The target was a dinitrogenase iron-molybdenum cofactor biosynthesis domain-containing protein from bacteria.

Target sequence: MAKIRIAIPSNGEGGLDGTRAGHFGHCDVFTFIDAEDGKIIEVSTTENLEHIQGGCMVPVNLLAEHKVNALVVGGIGMRPLMGFKQVGIEVYHDAERMDIRPVVEDMLAGKLQLISNDQVCGGGQQ

Starting antibody Fv, numbered sequentially along each chain: VH: EVQLVQSGAEVKKPGSSVKVSCKASGGNFRYFQISWVRQAPGQGLEWMGVIVPYDSDTDYAQKFQGRVTITADESTSTAYMELSSLRSEDTAVYYCARMTFLPVPDDFDYWGQGTLVTVSS VL: NFMLTQPHSVSESPGKTVTISCTRSSGSIETNRVQWYQQRPGSAPTTVIYRSSNRPSGVPDRFSGSIDSSSNSASLTISGLKTEDEADYYCQSTGSSGLIHVFGGGTKLTVL

This is the structural model for those sequences.
């Protein structure tokens, strides 16, 4: 049995009742969901505006230091994506919903898919 | 620890239906992906369909479309597979199995013990 | 949808190495990761490889998995064969929806 930590780039204070950052450029905090076998063990957040230049980028090392296993984004640049692959953080895609809870529910149920190259933004002008 | 316990063996006549249950314990059944997989004697594994209990989202292999119905009851943490218009070729062991949660693998990590369904006249 | 094609049977002597192939008919083997299951008679399948190349805890490191994008195929390799490895082996992958799953036809491994 593996426990997993899911990270959601989040607006404001985050949490399950908060909203996602629409893309990496607008991330005030990360919401962390710790889960095992569909059961949410803990919900936490981390404020990292001072650690992220301008508060707009998802720092690869920050999430790796917090032992994140998976990240859900609406879009991501190629450089951060390659960085997450190097540290073993899987990047999943959902561009349809702003509310965190339904995205987490689909993630827990295994309904989200890994981001594909045609969903990468900014890196090749897509 | 997740466990999947299935209902007992059944003997059915051609043309009838069978409903096999799969009770989950451990974890949060609401967010499981529960698939049904069968295996006829001496044959390979055959995926039949899946349900996600929290929104009752289902999908079925085309071979079984129209004959199989998969349901879930969150209050009892139990999934069901009903196969109708049974034929002798439907004689098989029927398994329920859970898909592993992300980032943990895309495999079926827990399997029920299997339910033998025998279709004979 | 798609099919996964495996050889019907393979055999090899103890101590040797065997490779079982799994070819995907459509969609990319790279983006739709492949699982491998071992099944002994009378038992439910158990995972020996997930996400094309990873081993679950408790699976010996003589089991390995790989992919070949040019042939759109996956391989299960078992080195140092033991008689206990005699079983049926199935590959499995997903369709575009993430909910559809397909098994290969299975390969009977005989250790002579």

All structures and binding effects described here, however plausible, were computed rather than measured.

The first candidate carried heavy F101H in CDR-H3, and predicted binding was stronger. The phenylalanine had only grazed target D37, G38 and L108. Histidine hydrogen-bonded to the backbone of target L108 and G110 and lay against A109 and G110, where a helix ends. Helix ends expose backbone carbonyls, which probably suited a polar ring better than a nonpolar one. This candidate became the running best.

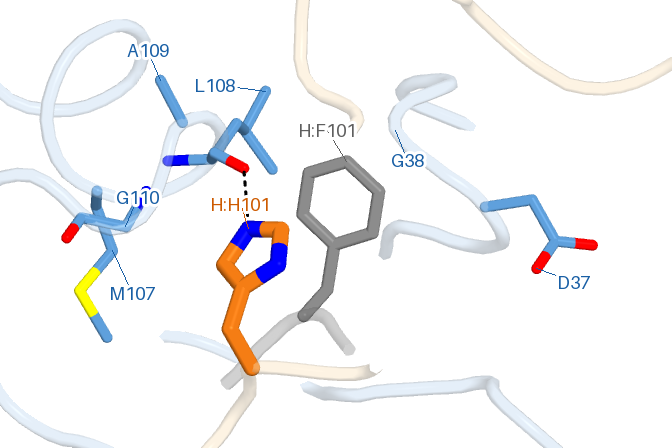
Heavy F101H, with the old side chain in gray, the new one in orange, and target D37, G38 and M107 to G110 in blue. Dashes in these pictures mark polar contacts in a single prediction; the text goes by what most predictions agree on, which may be fewer bonds.

Heavy V104S, also in CDR-H3, left predicted binding essentially unchanged. Valine had rested against target L114, whereas serine formed a hydrogen bond to E90 on a target strand. The polar contact may have roughly repaid the loss of the hydrophobic one. The running best kept its valine.

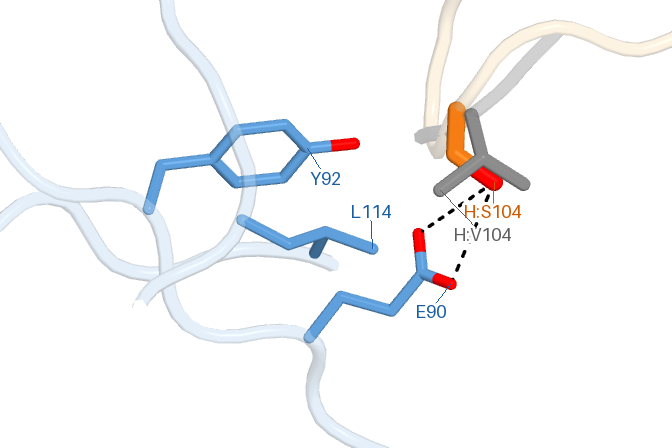
Heavy V104S beside target E90, Y92 and L114.

With heavy Y31N in CDR-H1, the modelled interface deteriorated sharply. Tyrosine had spread across target G38 and the helical residues E105, L108 and A109, while hydrogen-bonding to E105. Asparagine preserved that bond and the contact with L108 but gave up the remaining packing. New contacts nearby did not compensate, suggesting that the broad aromatic surface mattered. Tyrosine was retained.

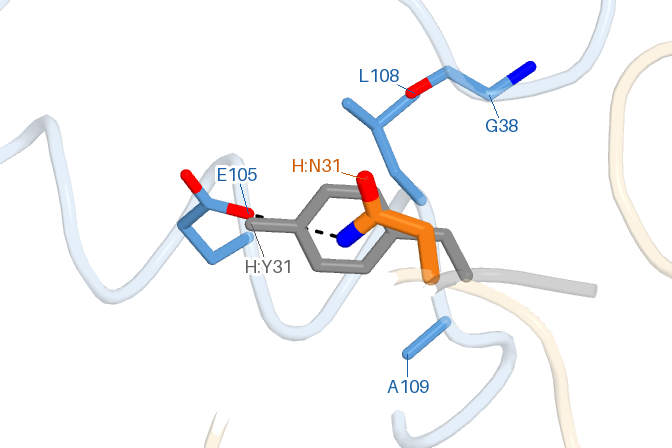
Heavy Y31N with target G38, E105, L108 and A109.

The replacement heavy D57E in CDR-H2 was predicted to improve binding. Both acids formed a salt bridge with K111 in a target loop, but with glutamate present, heavy V52 also packed against that lysine. The extra methylene may have let the charges pair in a more comfortable geometry. D57E joined F101H in the running best.

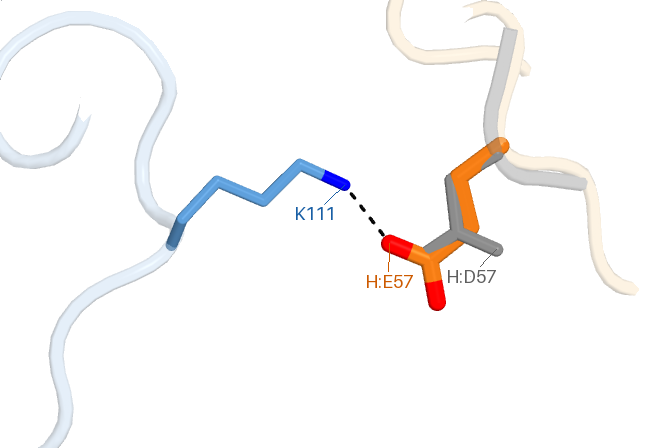
Heavy D57E and target K111.

Light G98P in CDR-L3 gave a predicted loss. Neither residue made a lasting contact with the target, although heavy P103 lost its packing against target I4. Proline restricts the backbone and might have disturbed the neighbouring loops, but the contacts offered no direct explanation. The replacement was not kept.

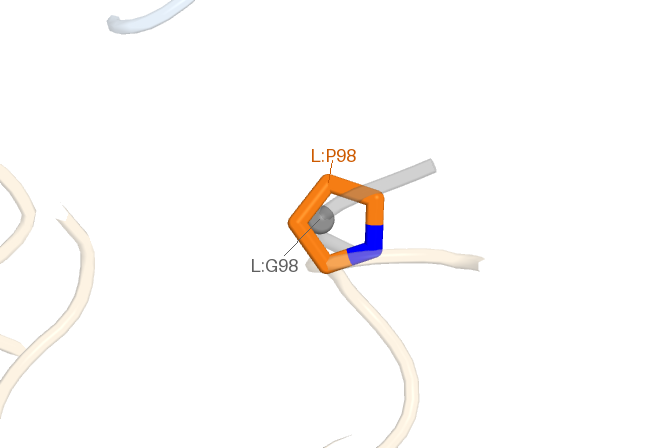
Light G98P, with no target residue near enough to be drawn.

Predicted binding was much weaker after heavy G27N in CDR-H1. Like glycine, asparagine only brushed target D37 and K39. However, the antibody shifted on the target, heavy N28 lost its backbone hydrogen bond with target D37, and heavy Y31 parted from target G38. Glycine may have allowed a loop shape that a residue with a side chain could not easily adopt. It stayed in the running best.

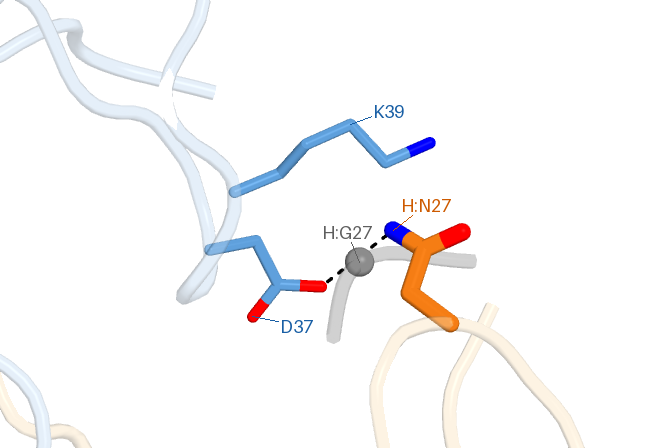
Heavy G27N near target D37 and K39.

Combining heavy V104Y with light G98P was predicted to impair binding severely. In the running best, heavy V104 lay against target E90 and L114 and made a backbone hydrogen bond to Y92. Tyrosine lost these contacts and merely skimmed target M1 and A2, while light P98 now touched target K111 and Q113. Since G98P alone had been less damaging, the bulky tyrosine probably added to the loss, by itself or through the pairing. Neither was carried forward.

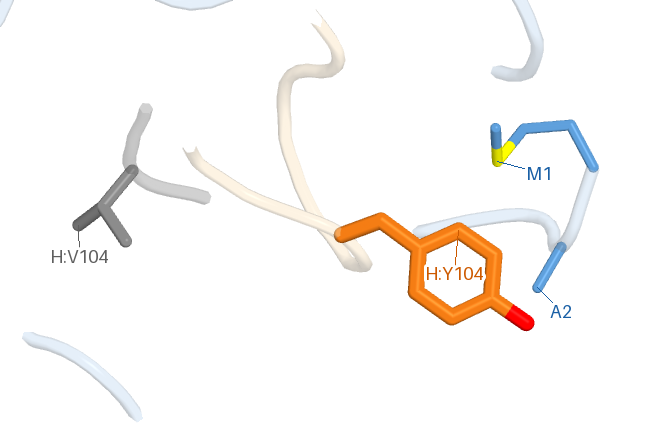
Heavy V104Y with target M1 and A2, the old binder laid onto the new pose.

Light R33Y in CDR-L1 produced a large predicted loss. Arginine had formed a salt bridge with target E90, whereas tyrosine packed against this acid and offered it a neutral hydrogen bond. Elsewhere, heavy H101 traded its bond to the target backbone at L108 for one at G38. Fitting in a rigid ring while leaving E90 without a charged partner may have been costly. Arginine remained.

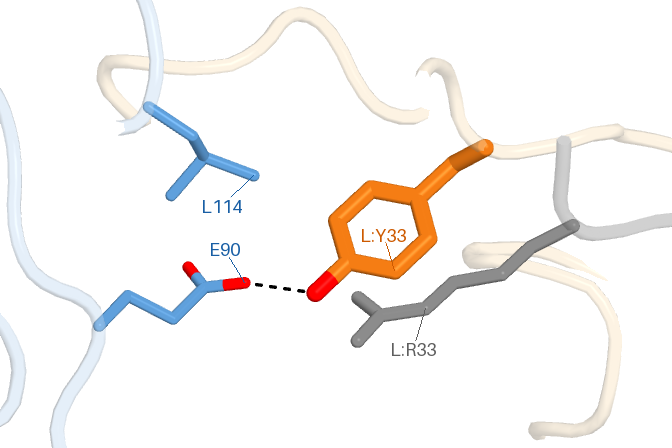
Light R33Y beside target E90 and L114.

The next candidate, heavy P103V in CDR-H3, was predicted to diminish binding greatly. Proline had sat against the target strand residues I4 and E90, with its backbone hydrogen-bonded to Y92. Valine still touched target E90 but otherwise met N69 and A70, and neighbouring heavy L102 lost contact with target L108. The proline ring probably held the loop in a shape that matched the strands, and it was retained.

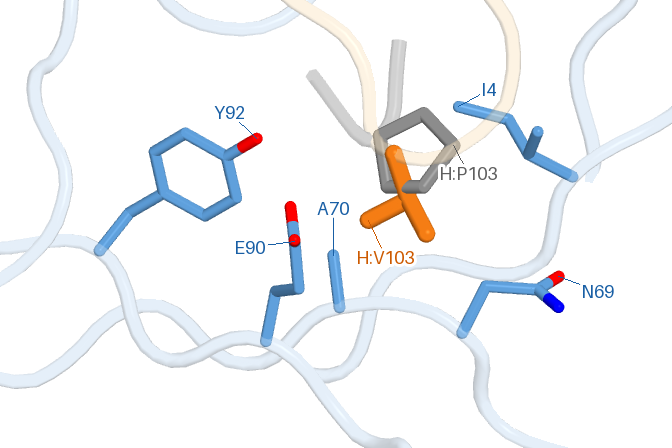
Heavy P103V among target I4, N69, A70, E90 and Y92.

When heavy N28G was introduced into CDR-H1, the modelled interface deteriorated markedly. The backbone hydrogen bond with target D37 survived, but the asparagine's packing against target G38 and K39 disappeared. Heavy Y31 and F32 lost packing too, so removing the side chain may have loosened the whole loop. The running best was unchanged.

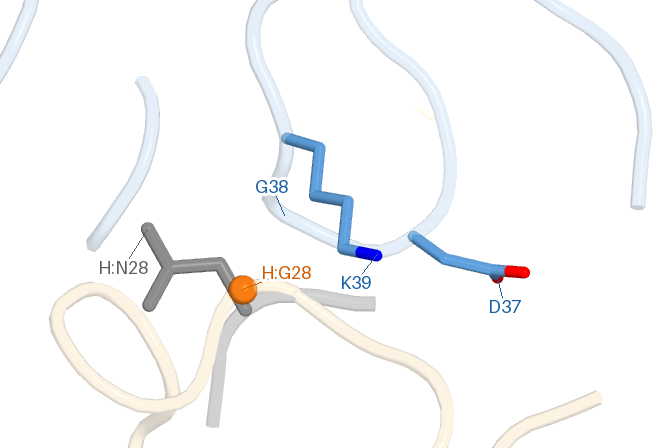
Heavy N28G with target D37, G38 and K39.

Together, heavy H101T and heavy D109S in CDR-H3 were predicted to boost binding. Threonine gave up the histidine's hydrogen bond to target L108 and nestled against A109 and G110. Serine had no persistent target contact, but it removed a negative charge that had lain near target D37. The antibody also shifted, gaining a salt bridge from heavy R30 to target E105 and hydrogen bonds from heavy N28 and Q33 to the target backbone at G38 and G110, respectively. Relief of repulsion and a better fit at the helix end were both plausible causes, and neither replacement could be credited alone. Both entered the running best alongside D57E.

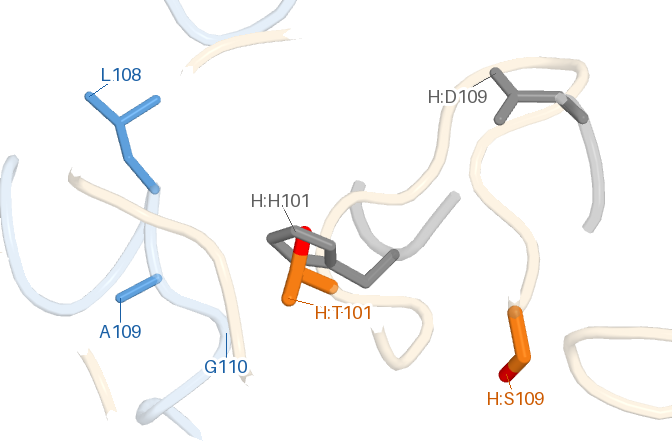
Heavy H101T and D109S, with target L108, A109 and G110.

Light R33M made little difference to predicted binding. Arginine had paired with target E90 and packed against L114, and methionine made only glancing contact with either. However, light R51 in CDR-L2 took up a salt bridge with target E90 and a hydrogen bond to Y92. Arginine at light position 33 thus appeared dispensable when a flexible side chain replaced it and another residue supplied the charge. With no gain, the running best stayed as it was.

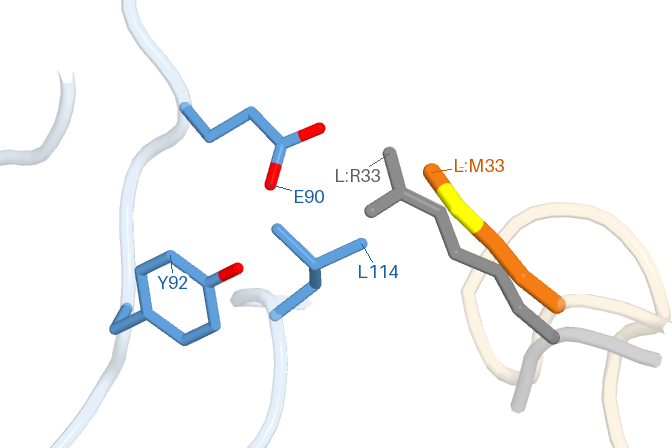
Light R33M near target E90, Y92 and L114.

For the candidate combining heavy D55E in CDR-H2 with heavy T101S in CDR-H3, predicted binding was weaker. Glutamate formed a salt bridge with target R97 in place of the aspartate's bridge to K111, and it remained near the like-charged target D106. Heavy V52 also lost its contact with target K111. Serine, lacking threonine's methyl group, scarcely reached target A109 and G110. Either replacement could have caused the loss, and both were set aside.

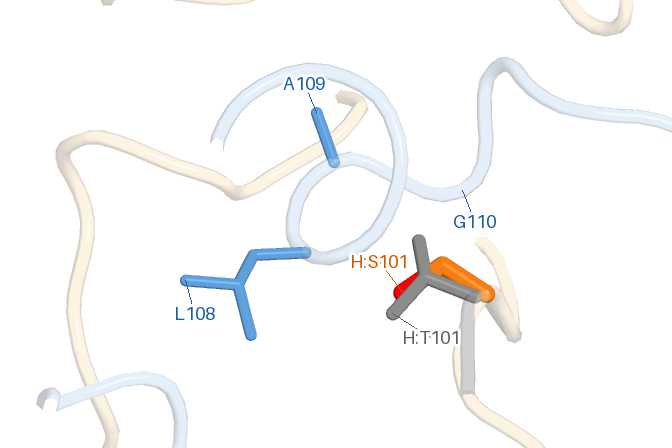
Heavy T101S beside target L108, A109 and G110.

Heavy G27F and heavy R30S, both in CDR-H1, brought a large predicted loss. Glycine had lightly touched target D37 and arginine had formed a salt bridge with target E105, but neither new residue engaged the target consistently. Heavy Y31 also lost its hydrogen bond to target E105, and heavy N28 its hold on target G38. The result fitted both a preference for glycine at position 27 and a role for the salt bridge, without separating them. Neither replacement was adopted.

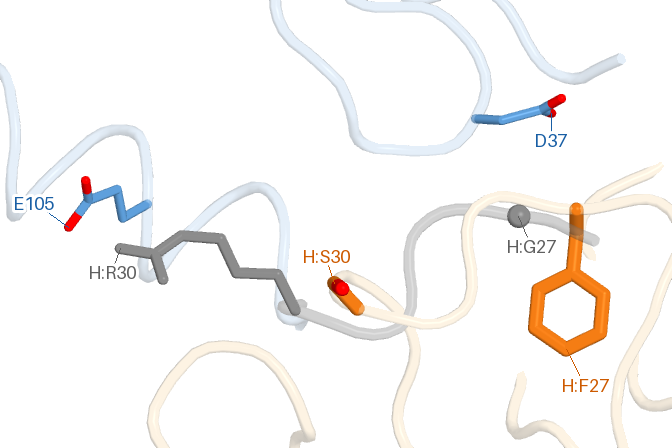
Heavy G27F and R30S with target D37 and E105.

The best design overall therefore carried heavy D57E, F101T and D109S, and its predicted binding was much stronger than that of the starting antibody.

Final sequence: VH: EVQLVQSGAEVKKPGSSVKVSCKASGGNFRYFQISWVRQAPGQGLEWMGVIVPYDSETDYAQKFQGRVTITADESTSTAYMELSSLRSEDTAVYYCARMTTLPVPDDFSYWGQGTLVTVSS VL: NFMLTQPHSVSESPGKTVTISCTRSSGSIETNRVQWYQQRPGSAPTTVIYRSSNRPSGVPDRFSGSIDSSSNSASLTISGLKTEDEADYYCQSTGSSGLIHVFGGGTKLTVL

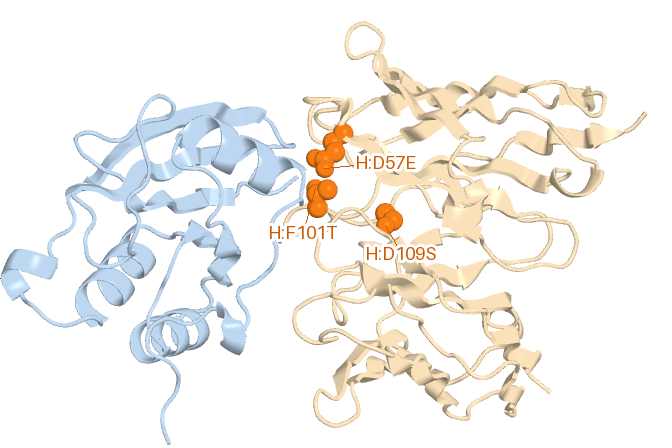
The whole final complex, with the target in pale blue, the binder in pale orange, and the side chains that differ from the start as orange spheres.

Against this target, the predictions favored a binder that covered the helix end and adjoining loop from target E105 to K111. That meant a broad aromatic side chain at heavy 31 and an acid at heavy 57 facing target K111, with glutamate preferred to aspartate. At heavy 101, the improved designs had a polar residue able to pack against the helix end, either histidine or, together with a neutral heavy 109, threonine. Heavy R30 and D55 supplied further salt bridges, although their contributions were never isolated.

Around that core, the predictions favored keeping heavy G27 and N28 beside target D37 to K39, proline at heavy 103 against the strands, a small residue at heavy 104, and probably a light-chain arginine within reach of target E90. They argued against tyrosine at light 33 and proline at light 98 and, less certainly, against bulk at heavy 104 or a negative charge next to target D37.